Q: The target is a ubiquitin-like domain-containing protein from Gemmatimonadota: MTAPTMPVRVMVSDAWDEVRFDVPPTTTLAEVKWRALAVTRVSGDPGGFVVKFRGAELADEALTLADAGVVPNGALIVLARRRRPVR

The starting minibinder is: SLTRESVRAIRRIERLIRRGELTRRQLRRYLRLFLRIAKEAEEDSDIIPYDIEAGMPETVWYIMMALNDGDYQELALILESIRKKFERALQ

The predicted pose of the binder on its target:
């Protein structure tokens, strides 16, 4: 029995680009993030990017899409953590 | 401030959605506004807490999704969450 797939949309803020995947709900947030960064050719350590869903960061990226509560056709945002020096 | 400007714009978008009056052309105009805000927050010399700065490009993306999907009610829910975070930062 093959696992069903679900559509997911990932906006990669640094690339100003959207990618769409059909993946099993057992796919982890970390994998989705890494794939989205790779497809959009955003360089840098994936640990320097956060995943957000419906305005909230999904901090435990080892979670699967299903466990994180991402719904089919769900929209995830991947963006860089930013820090500015205080002057 | 960019945060205060963002709150004002979000409130207007939420109001238009509640009234059923938001048009696609209006939402595209807001998209341009938030594109500018997000770029200025990224490159501005002012110090903006990460949670607030991250919300500005996030707003751009959710507006783009709404333009593609036509789901303005989902947009309003997300924007409410973002606006409340911004309002806490402004006191």

A: Every structure and binding change discussed here is a computational prediction, not an observation.

Q: Binder residue E43, in helix 2, has no steady contact with the target. Is E43L predicted to be an upgrade?

A: No, a downgrade, so the start remains the working design. The variant cannot be placed reliably on the target, and no lost contact explains why.

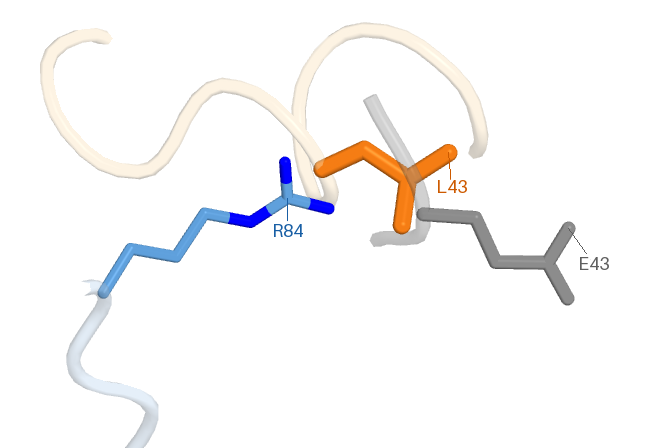
E43L overlaid on the earlier pose near target R84, with the old side chain gray, the new one orange and target residues blue. These views use one predicted model apiece and draw its polar contacts as dashes; a bond that most other predictions lack is treated as absent in the text.

Q: The binder's D69 and E74 form salt bridges with target R9 and R54, respectively. Before I order D69T with E74K, does the pair hurt predicted binding?

A: Yes, it suffers, and the bound arrangement becomes uncertain. Removing acids that face arginines probably costs attraction, though either mutation could be responsible.

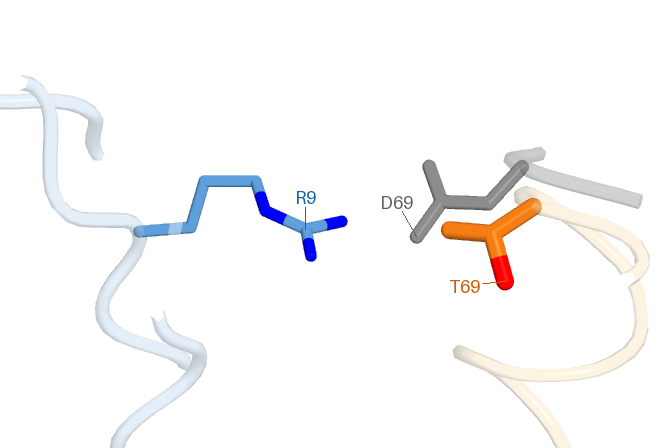
D69T beside target R9.

Q: Neither A41 in binder helix 2 nor E53 in helix 3 touches the target consistently. Should A41E with E53A be avoided?

A: Yes, predicted binding drops. No dependable complex emerges, and the contacts offer no explanation.

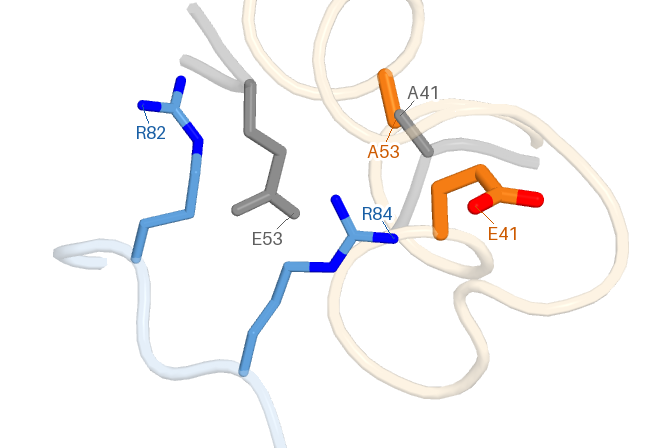
A41E and E53A with target R82 and R84.

Q: W61 in binder helix 3 rests against target M11 and I77, and I78 in helix 4 against target R54. Is W61F with I78A a gain, a loss or neutral?

A: A large predicted gain, and this becomes the working design. F61 keeps target M11 and I77 and adds S13 and W16, while A78 still meets R54. Binder M65 picks up target V10 and E18, and binder E42 bridges to target R84, although binder Y50 loses its hydrogen bond to the backbone of target A80. Smaller side chains may let the helices seat better, but the credit belongs to the pair.

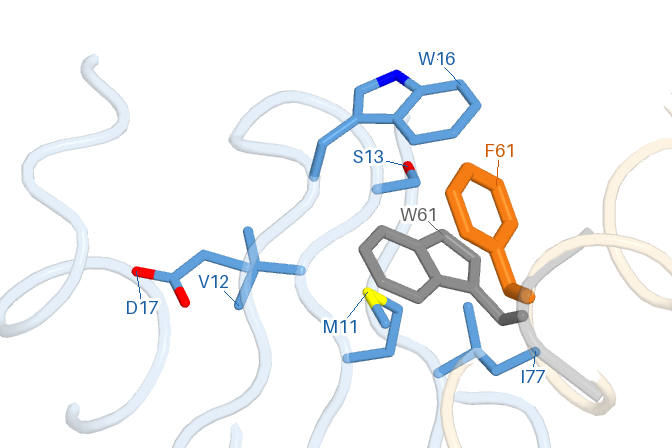
W61F among target M11, S13, W16 and I77.

Q: In binder helix 3, N68 hydrogen-bonds to target E18, and D69 pairs with target R9 while lying near that same acid. Is N68Y with D69K an upgrade?

A: No, a steep predicted downgrade, with no trustworthy pose. Tyrosine may be too large to preserve the hydrogen bond, and lysine would bring positive charge toward R9.

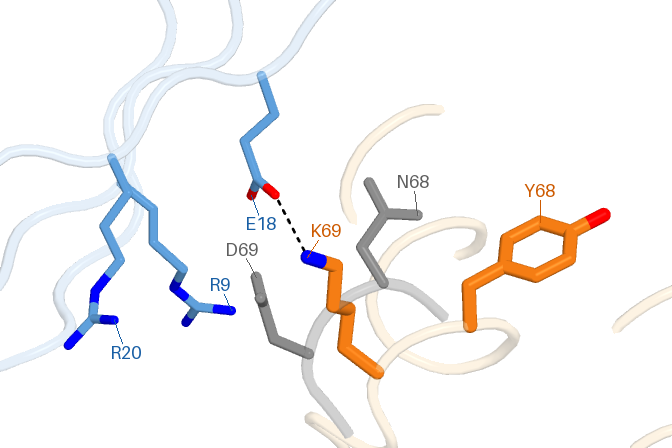
N68Y and D69K with target R9, E18 and R20.

Q: Binder Y50 now hydrogen-bonds to the backbone of target R83, and binder E74 still pairs with target R54. Before I order Y50D with E74W, do they hurt?

A: Yes, predicted binding suffers badly, and the binder's placement is unresolved. Losing the salt bridge to R54 is a plausible contributor, but the mutations cannot be separated here.

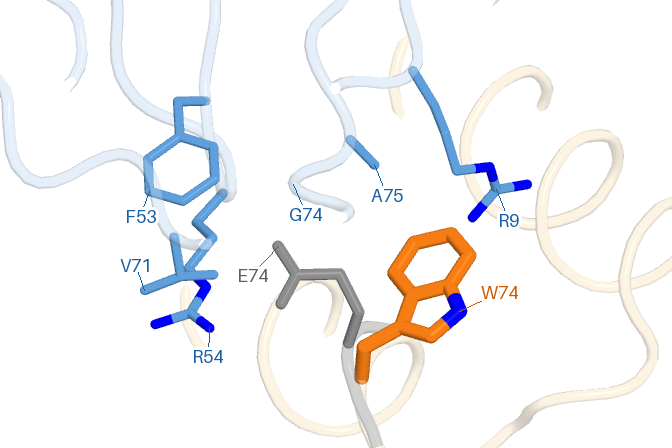
E74W near target F53, R54, V71 and A75.

Q: I82 in binder helix 4 only grazes target G55. Should I82Y be avoided?

A: No, it boosts predicted binding and joins the working design. Y82 lies against G55, where the absence of a side chain probably leaves room for a ring. Binder Y62 trades a backbone hydrogen bond at target G55 for one at A75. The binder's E42 and M65 lose contact with target R84 and R9, respectively.

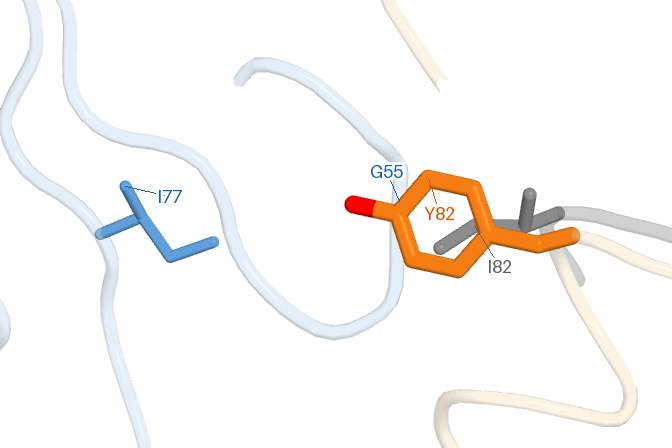
I82Y with target G55 and I77.

Q: In binder helix 3, P57 has no steady target contact, while D69 now bridges to target R9 and R20 and hydrogen-bonds to N73. How would you label P57L with D69S: gain, loss or neutral?

A: A predicted gain, and both are carried forward. L57 reaches target W16, and S69 still touches R9, though the aspartate's polar links go, as does binder D71's bridge to R9. Hydrophobic contact with W16 may outweigh those losses, but neither mutation is assessed alone.

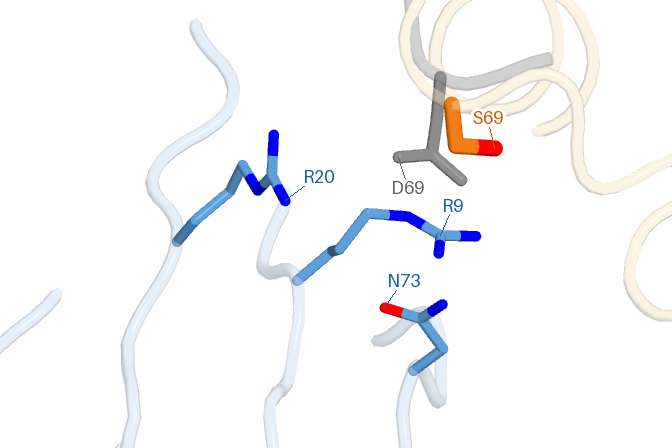
D69S with target R9, R20 and N73.

Q: L77 in binder helix 4 leans on target R54. Is L77E an upgrade?

A: No, more of a predicted sidegrade, so L77 stays. E77 keeps the contact and adds a salt bridge to R54. Binder E74 settles against target A75, while binder Y50 leaves target R84. The bridge may add little because E74 already pairs with R54.

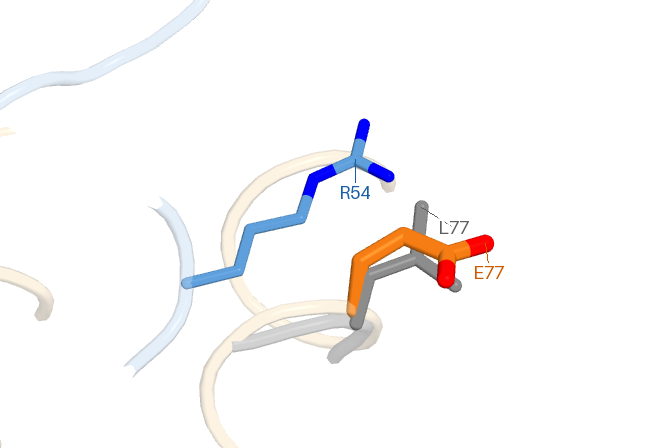
L77E beside target R54.

Q: Binder E42 now lacks a steady target partner, and binder V60 sits against target W16. Before E42I with V60L goes on the order sheet, does it hurt?

A: Yes, predicted binding falls sharply, leaving no credible bound structure. Leucine might crowd W16, although an effect of E42I cannot be excluded.

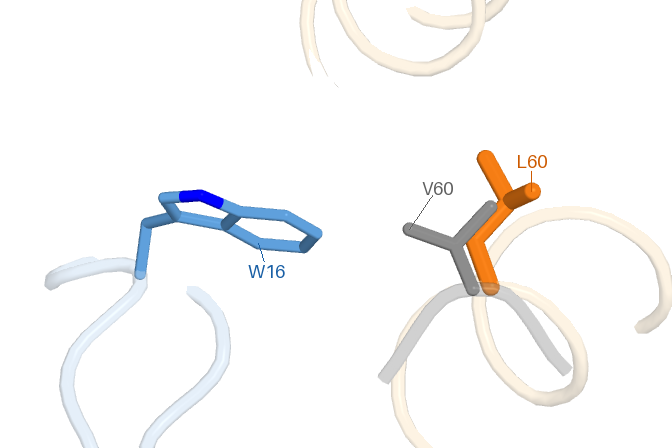
V60L beside target W16.

Q: Binder Y50 lies along target R82 and R84. Should Y50Q be avoided?

A: Not necessarily; it is predicted to be neutral, and the working design keeps Y50. Q50 retains only the R82 contact, suggesting that the ring's contact with R84 matters little.

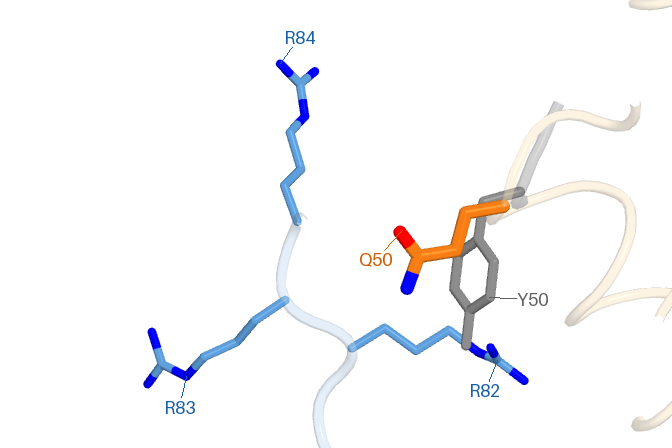
Y50Q with target R82, R83 and R84.

Q: S81 in binder helix 4 hydrogen-bonds to the backbone of target R54. Is S81A a gain, a loss or neutral?

A: Neutral in the predictions, and it is not adopted. A81 merely brushes R54. The hydrogen bond may be worth little more than the bonds to water it replaces.

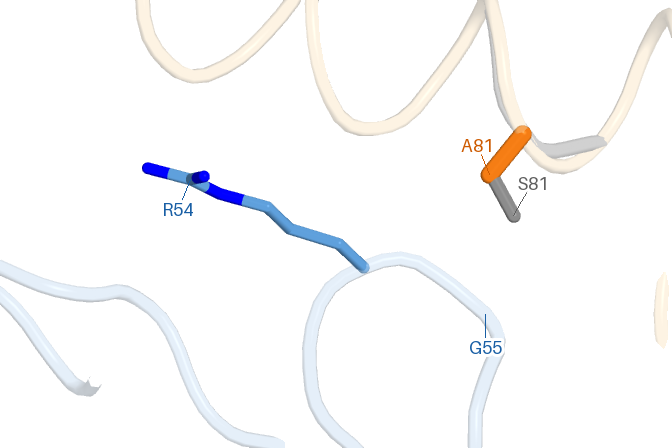
S81A with target R54 and G55.

Q: In binder helix 3, E58 forms a salt bridge with target K52 and touches I77, while M65 nestles among target M11, E18 and A75. Is E58W with M65R an upgrade?

A: No, a major predicted downgrade, with no convincing fit to the target. The pair removes a bridging acid and puts charge into a largely nonpolar site, and either could be disruptive.

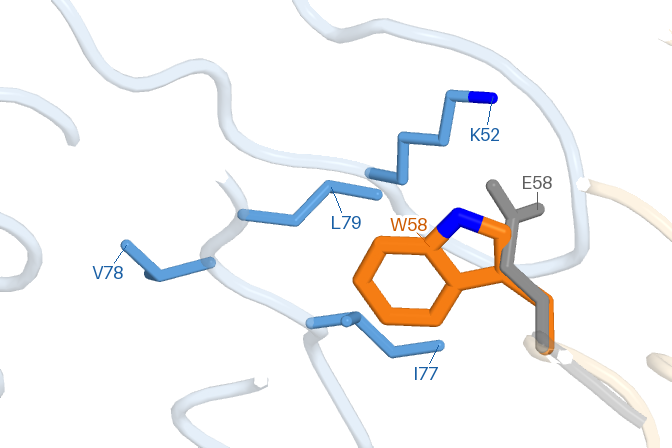
E58W overlaid on the earlier pose, with target K52, I77 and L79.

Q: D71, in a binder loop, only skims target R9 and N73. Before I order D71E, does it hurt?

A: No, it is essentially neutral for predicted binding, and D71 stays. E71 just reaches N73; binder E74 gains contact with target A75, and binder S69 loses R9. Keeping the same charge at the rim probably changes little.

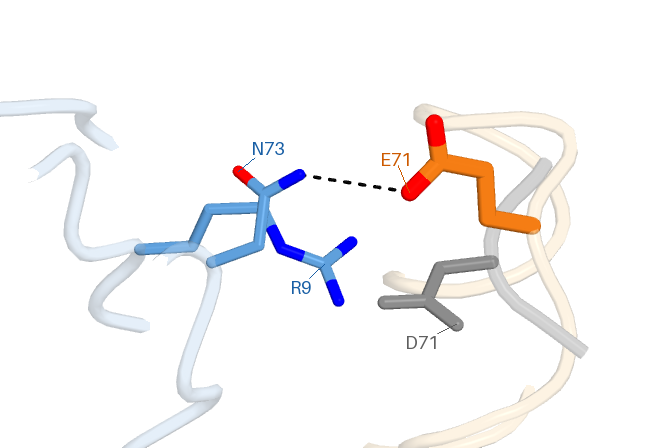
D71E with target R9 and N73.

Q: M64 in binder helix 3 contacts target M11 and W16. Should M64I be avoided?

A: Not necessarily; predicted binding is about the same, though M64 is retained. Isoleucine meets the same partners, so it seems an adequate hydrophobic substitute.

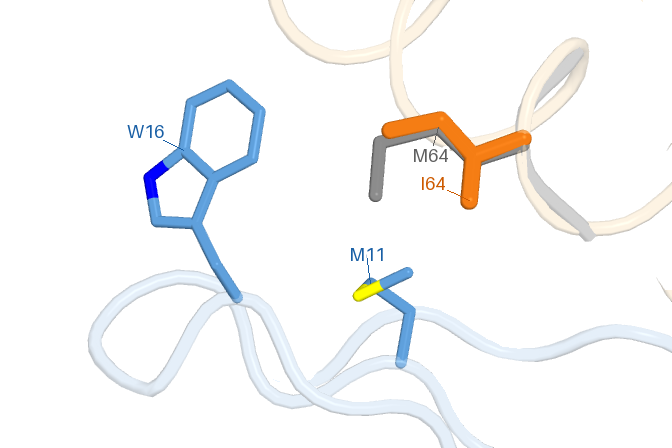
M64I against target M11 and W16.

Q: Binder E53 now forms a salt bridge with target R84, and M64 still meets target M11 and W16. Which label fits E53G with M64Y: gain, loss or neutral?

A: A predicted loss. G53 has no lasting target contact. Y64 keeps M11 and W16, but binder L57 loses W16. The ring may displace that leucine, while glycine gives up the bridge and may loosen the helix; their shares are unknown.

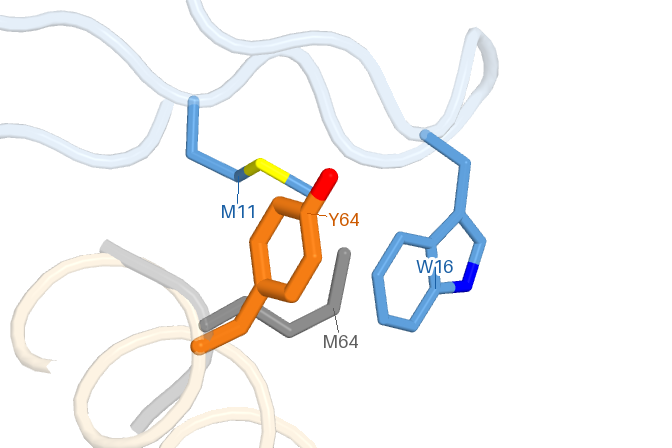
M64Y against target M11 and W16.

Q: E74 in binder helix 4 pairs with target R54 and hydrogen-bonds to the backbone of target A75. Is E74R an upgrade?

A: No, a predicted downgrade. R74 instead touches target V71 and hydrogen-bonds to the backbone of P72. Binder D71 and Y82 gain contacts with target N73 and R54, respectively, and binder K85 is no longer close to the like-charged target K52. Apparently none of this makes up for losing the acid beside R54.

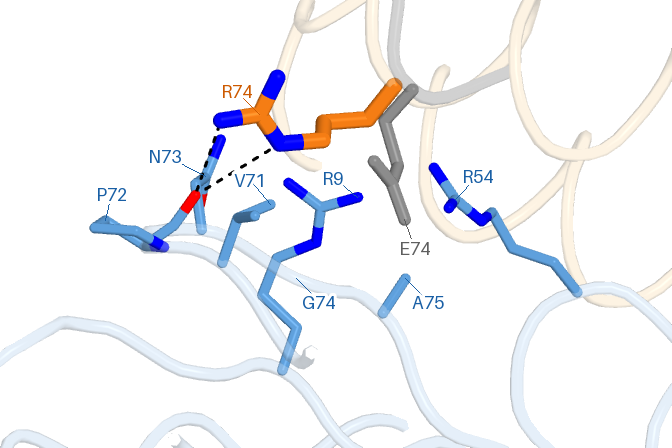
E74R with target R54, V71, P72 and A75.

Q: Which design ranks best overall?

A: The one carrying P57L, W61F, D69S, I78A and I82Y. Its predicted binding is far better than the start's, and its interface is modelled with confidence.

Its sequence is: SLTRESVRAIRRIERLIRRGELTRRQLRRYLRLFLRIAKEAEEDSDIIPYDIEAGMLETVFYIMMALNSGDYQELALALESYRKKFERALQ

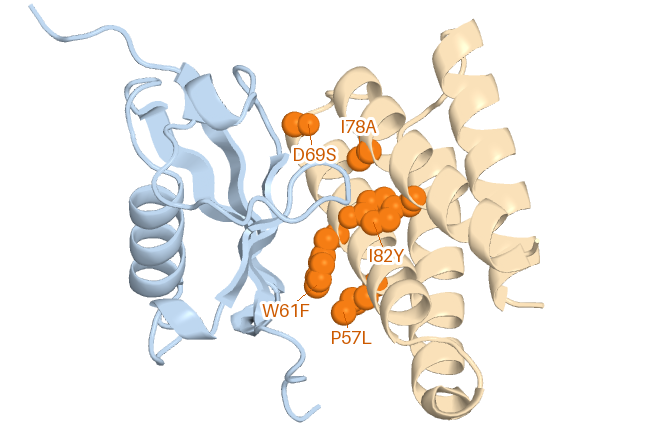
The final complex, with the target pale blue, the binder pale orange and side chains that differ from the start as orange spheres.

Q: What does this target want from a binder?

A: The predictions favor a hydrophobic face on binder helix 3, where L57, V60, F61, M64 and M65 cover target M11, W16 and I77. Phenylalanine at 61 does well together with a small alanine at 78, and position 64 accepts methionine or isoleucine. Binder tyrosines at 62 and 82 suit the target loop at R54 and G55.

Around that core, they favor complementary polar groups: binder E58 facing target K52, N68 facing target E18, and E74 facing target R54. The binder tolerates Y50Q, D71E, L77E and S81A without predicted benefit.

The clearest thing to avoid is replacing binder E74, since every variant that does so fares worse, including E74R alone. Extra bulk or positive charge at binder positions 58, 60, 64, 65, 68 and 69 also looks risky, though that evidence comes from paired mutations. Even positions without steady target contact deserve care, as the predicted loss with E43L shows.